The target is a NIF system FeS cluster assembly NifU N-terminal domain-containing protein from an Acidobacteriota bacterium.

Target sequence: MNQYSETFLDHYRRPRNLGDLVDSDAVAIVHNEICGDVLRVAIAVEPDTEAERRRIIAIRFKAYGCAATIAVASVISEMVVGTRVADIDRIDDDDVVAALDGLPAGRIHAVVLGRAALREAIAQLS

Starting nanobody, numbered sequentially along the chain: EVQLQASGGGFVQPGGSLRLSCAASGSTSLPEVVGWFRQAPGKEREFVSAIFTDDTGYSYYADSVKGRFTISRDNSKNTVYLQMNSLRAEDTATYYCAPRGPEYDPDDLDYWGQGTQVTVSS

Folding the sequences together gives this model.
Amino acid sequence: MNQYSETFLDHYRRPRNLGDLVDSDAVAIVHNEICGDVLRVAIAVEPDTEAERRRIIAIRFKAYGCAATIAVASVISEMVVGTRVADIDRIDDDDVVAALDGLPAGRIHAVVLGRAALREAIAQLS
Amino acid sequence: EVQLQASGGGFVQPGGSLRLSCAASGSTSLPEVVGWFRQAPGKEREFVSAIFTDDTGYSYYADSVKGRFTISRDNSKNTVYLQMNSLRAEDTATYYCAPRGPEYDPDDLDYWGQGTQVTVSS
Repeated sequence: MNQYSETFLDHYRRPRNLGDLVDSDAVAIVHNEICGDVLRVAIAVEPDTEAERRRIIAIRFKAYGCAATIAVASVISEMVVGTRVADIDRIDDDDVVAALDGLPAGRIHAVVLGRAALREAIAQLS
Repeated sequence: EVQLQASGGGFVQPGGSLRLSCAASGSTSLPEVVGWFRQAPGKEREFVSAIFTDDTGYSYYADSVKGRFTISRDNSKNTVYLQMNSLRAEDTATYYCAPRGPEYDPDDLDYWGQGTQVTVSS
């Protein structure tokens, strides 16, 4: 664990937005076909018919994988609350890594998985 | 603490079928996610399939087994099943079932258990 920052360890040990979301607007499950890590993300958005302007008002996740998958899902969940659905791609891999004060290169798959889960959940919004 | 035991392996000819079982002990319920993994001699352990044991029943598969293997669960028996059809020589391996989640460490001595041997040969 000493390969990880204190910020990473905080998100791993005290994950934000862990759990289920009652009355969510979308739920996505994504997995890594090689290692079998899986992430479930549920989001709720502003009640607004214009998809491009809706903001994420709540997010919850459950992660079944390594510590990096948990910590990354936690930090992404904090970064995206209040963000417009149309703007989620402005948060790139480097932004997530920076928010964790670093991440070993071998753990970037967790960032890819976390961002994929969010994109898939957004794609399910009508 | 959940302990999972894989069973049901055996010898089978190519094209044949087997059903593996993964039974939970140490609690009255399955962990939220159960995964099947396999390891052939001289190769790294690889992911095979996983299932959520909640109401969704979401399941997923490695590309090499899609269409041939089916994962299922019976929560009343605390058991997950892997139905393996159209078996091929490359499916020969020791098969392991394991719980998935942050409380489980794959490097733990007892995490993988003994596994069950599947041998596919003509």

All structures and changes in binding described here are computed predictions, not measurements.

## Variant 1

P102->L replaces a CDR3 proline that rests against target I70. The mutation is predicted to be neutral, so the starting design remains the reference. Leucine meets the same I70, apparently trading one nonpolar contact for another, while binder E32 slips off target Y64.

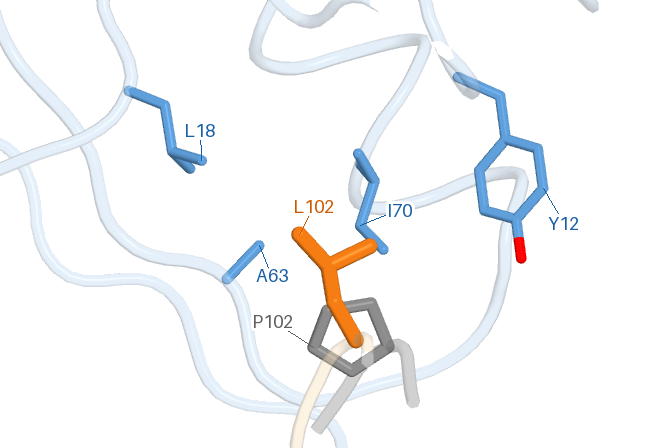
P102->L near target Y12, L18, A63 and I70, with the old side chain gray, the new one orange and target residues blue. The close-ups each come from a single predicted structure, whose polar contacts are dashed; some don't hold up in repeat predictions, and the text doesn't count them.

## Variant 2

V33->M + P102->Y changes a CDR1 valine lying against target Y64 and the proline beside target I70. The calculation disfavors the pair. M33 adds target V38, but Y102 leaves I70 for L18, and binder E32 loses Y64. The larger side chains may fit poorly, though neither can be blamed individually.

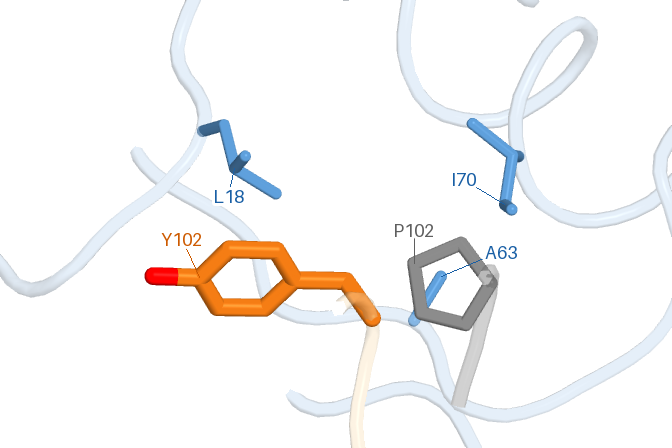
P102->Y with target L18, A63 and I70.

## Variant 3

R100->V removes a CDR3 arginine that forms a salt bridge with target D37. This is expected to enhance affinity, and the variant becomes the reference. V100 sits against target Y64 instead. Covering that aromatic ring with a compact nonpolar group may be worth more than an ion pair that must compete with water.

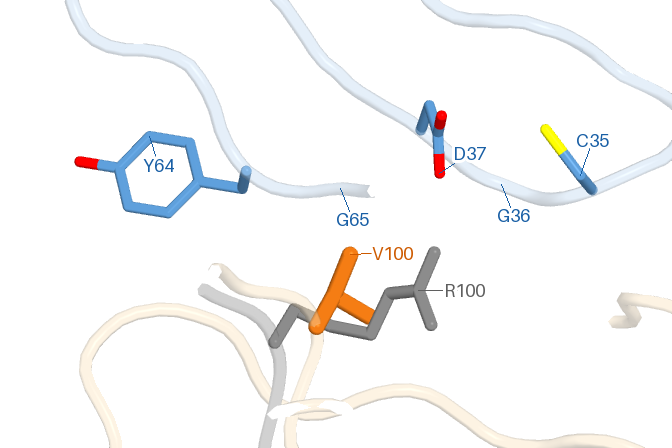
R100->V with target C35, G36, D37, Y64 and G65.

## Variant 4

E32->V + G57->E alters a CDR1 glutamate touching target Y64 and a CDR2 glycine with no stable target contact. The variant is superior by the score, and both mutations carry forward.

V32 stays on Y64, and E57 has no steady partner. Binder V33 gains target V38, while binder D54 loses a salt bridge with target R40. A less polar setting for Y64 is a plausible explanation, but the two mutations are not tested apart.

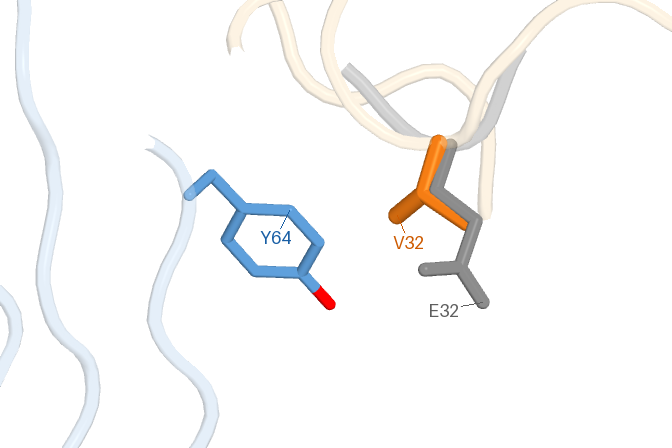
E32->V with target Y64.

## Variant 5

P106->Y + L109->Y replaces two CDR3 residues, neither in steady contact with the target. The combination is predicted to be advantageous and becomes the new reference.

Y106 only grazes target M1, and Y109 finds no lasting contact. However, binder Y104 now hydrogen-bonds to target D37 and lies against G65. The effect may be indirect, through the shape of the loop, and cannot be assigned to either mutation.

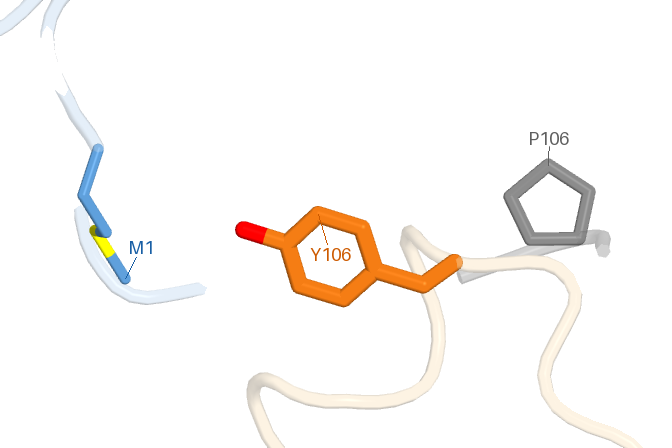
P106->Y with target M1.

## Variant 6

Y104->N removes the tyrosine that hydrogen-bonds to target D37 and rests on G65 and C66. The change is predicted to be tolerated, and the reference stands. N104 makes no stable contact, and binder P102 loses its contact with target Y12. These losses do not explain the unchanged result, which suggests the contacts are dispensable.

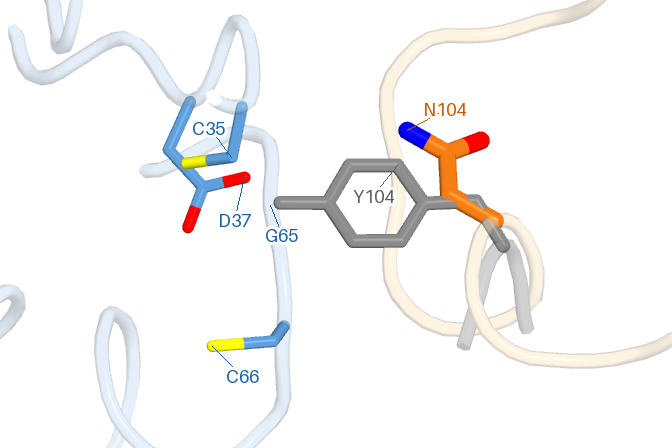
Y104->N with target C35, D37, G65 and C66.

## Variant 7

V100->P + G101->L changes the valine on target Y64 and the glycine that brushes target G65 and C66. Together they are predicted to be deleterious.

P100 keeps Y64 and adds a backbone hydrogen bond to G65, which L101 only skims. Binder E103 gains a salt bridge with target R107, but binder P102 loses Y12, and binder Y104 loses D37 and G65. Adding proline and removing glycine both restrict the backbone, so either could unsettle the loop.

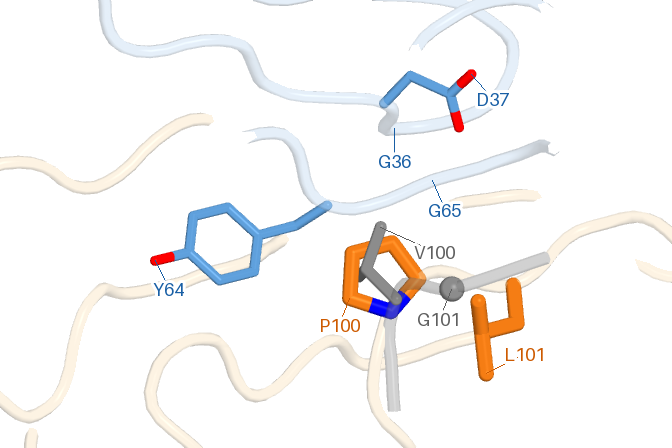
V100->P + G101->L with target G36, D37, Y64 and G65.

## Variant 8

Y106->V shortens the side chain that grazes target M1. By the score, the variant is level with the reference, which is retained. V106 has no steady target contact, so the tyrosine's touch on M1 probably contributes little.

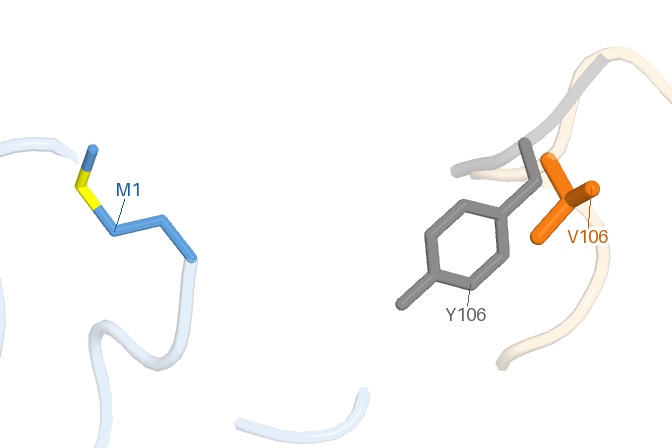
Y106->V with target M1.

## Variant 9

Y104->Q again replaces the tyrosine that contacts target D37, G65 and C66. No real change in affinity is expected, and the mutation is not kept. Like asparagine, glutamine has no stable partner, further evidence that this position does not need an aromatic ring.

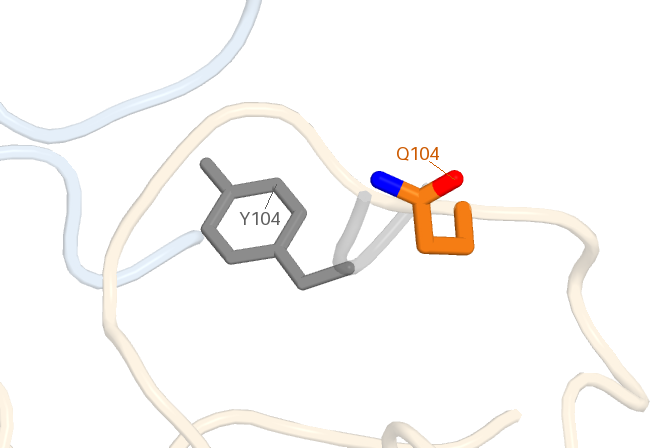
Y104->Q, with the old binder overlaid on the new pose and no target residue near enough to draw.

## Variant 10

F52->N + Y106->F changes a CDR2 phenylalanine nestled against target V38 and Y64, along with the tyrosine near target M1. The pair is predicted to be severely damaging. No reliable binding arrangement emerges, so new contacts cannot be described. Since position 106 accepts valine, the likelier cause is swapping F52's hydrophobic ring for a small polar amide, though that mutation is not isolated.

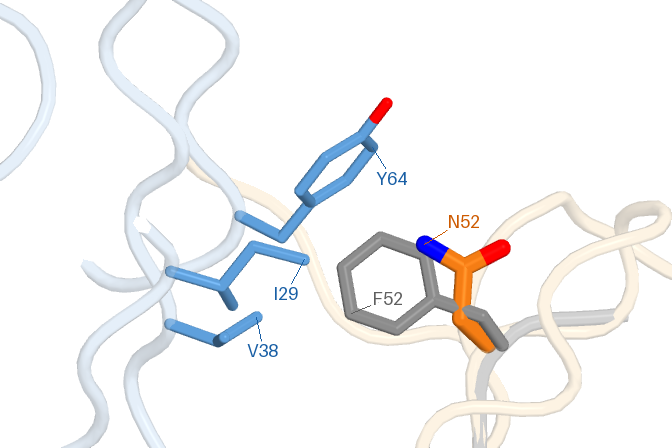
F52->N with target I29, V38 and Y64, with the variant overlaid on the reference pose.

## Variant 11

G101->D puts an acidic side chain on the glycine lying lightly against target G65 and C66. This is expected to reduce affinity. D101 makes only a glancing contact with G65, binder P102 loses target Y12, and binder Y104 loses its hydrogen bond to target D37. The loop may need glycine's small size or backbone freedom.

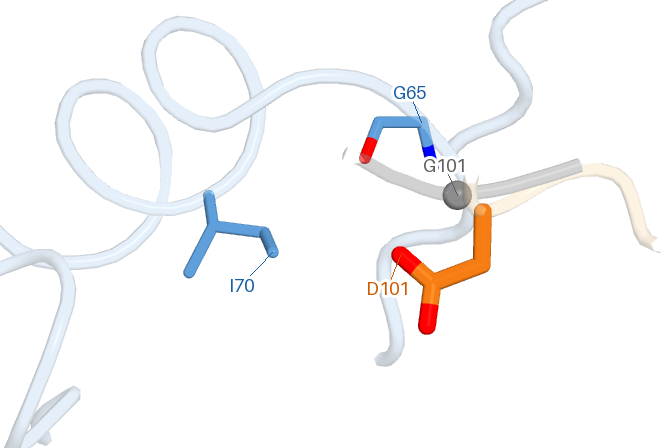
G101->D with target G65 and I70.

## Variant 12

Y58->F + Y104->F removes two hydroxyl groups. In CDR2, Y58 hydrogen-bonds to target H31 and lies against I29 and V38, while Y104 contacts target D37, G65 and C66. The calculation strongly disfavors this variant.

F58 retains only I29, F104 has no stable contact, and binder P102 loses target Y12. Because other replacements at 104 are tolerated, suspicion falls on the lost Y58 contacts, although the pair cannot prove it.

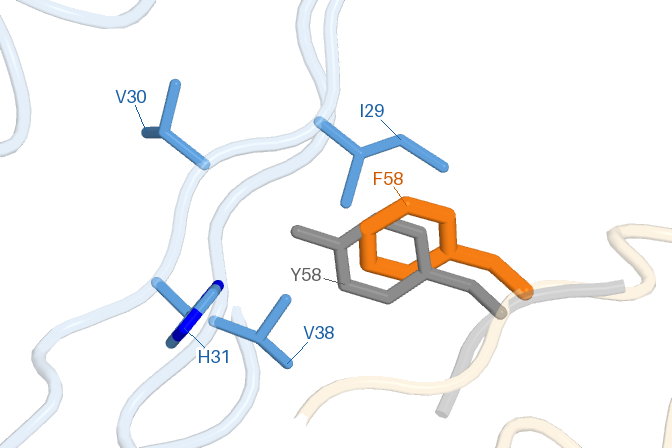
Y58->F with target I29, V30, H31 and V38.

## Variant 13

G101->R places a long, positive side chain at the glycine next to target G65 and C66. The variant is inferior by the score. R101 merely brushes target Y64 and G65, binder P102 loses Y12, and binder Y104 loses D37 and G65. With both charges disfavored, crowding or backbone strain seems a better explanation than electrostatics.

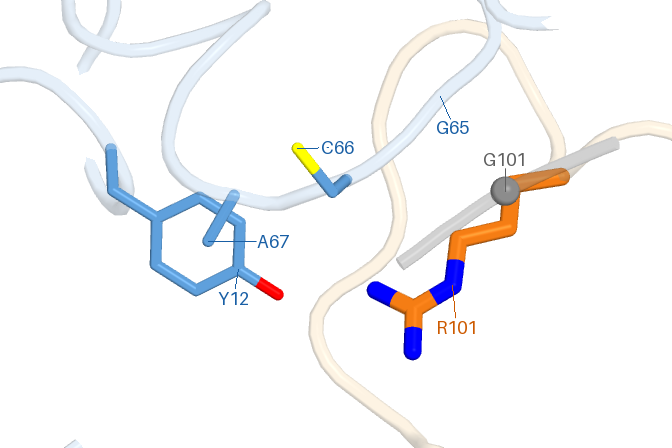
G101->R with target Y12, G65, C66 and A67.

## Variant 14

G101->K + Y106->L changes that same glycine, beside target G65 and C66, and the tyrosine grazing target M1. The predicted effect is deleterious. L106 gains contacts with target Y12 and A67, but K101 only skims G65. Binder P102 again loses Y12, and binder Y104 loses D37 and G65. This resembles the other glycine replacements, making position 101 the probable cause.

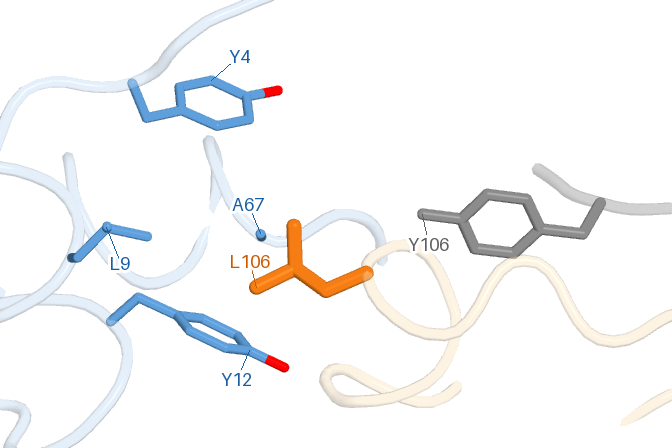
Y106->L with target Y4, L9, Y12 and A67, with the old binder overlaid on the new pose.

## Variant 15

V100->R + Y106->P restores two starting residues in place of the valine on target Y64 and the tyrosine near target M1. A large reduction in affinity is expected.

R100 regains the salt bridge with target D37 but gives up Y64, and P106 lightly touches G65 and C66. Binder P102 loses Y12, and binder Y104 loses D37 and G65. The result agrees with the earlier preference for valine at 100, and proline may add to the cost by reshaping the loop.

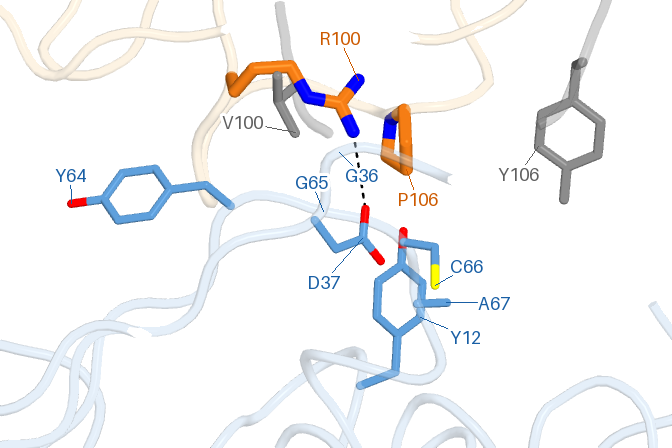
V100->R + Y106->P with target Y12, G36, D37, Y64, G65, C66 and A67.

## What the predictions favor

The best design is variant 5, carrying E32->V + G57->E + R100->V + P106->Y + L109->Y. It is far superior to the start by the score, and its interface is predicted with confidence.

Final sequence: EVQLQASGGGFVQPGGSLRLSCAASGSTSLPVVVGWFRQAPGKEREFVSAIFTDDTEYSYYADSVKGRFTISRDNSKNTVYLQMNSLRAEDTATYYCAPVGPEYDYDDYDYWGQGTQVTVSS

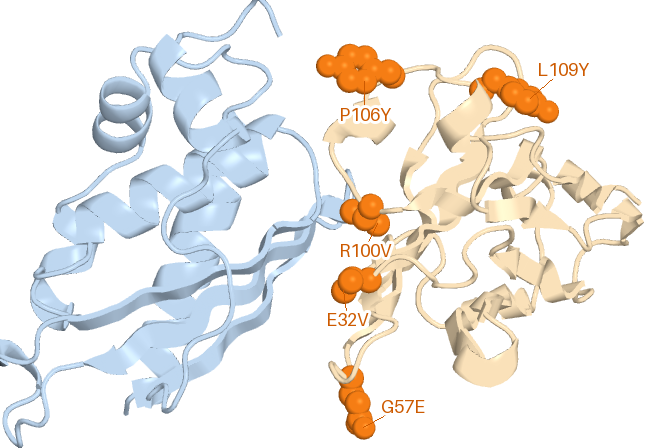
The final complex, with the target pale blue, the binder pale orange and side chains that differ from the start as orange spheres.

The predictions favor nonpolar coverage of target Y64 and V38. Binder V32, V33, F52 and V100 surround Y64, with V33 and F52 also reaching V38. The clearest single lesson is the preference for valine over arginine at 100, despite the lost salt bridge.

Tyrosine appears preferable at binder position 58, where it combines a hydrogen bond to target H31 with packing on I29 and V38. In the framework, Y60 contacts target H31, G36 and V38, and F47 covers C35 and G36, though neither is tested by mutation.

In CDR3, the calculation favors glycine at 101. Proline at 102 meets target Y12, C66 and I70, and leucine is tolerated there in the starting design. Position 104 accepts polar amides, and 106 accepts valine. Binder D105 pairs with target R107, but its contribution is untested.

The changes to avoid are a side chain at 101 and arginine at 100. On the weaker evidence of paired mutations, the predictions also argue against a small polar residue at 52, removing the hydroxyl at 58, and enlarging 33 and 102 together.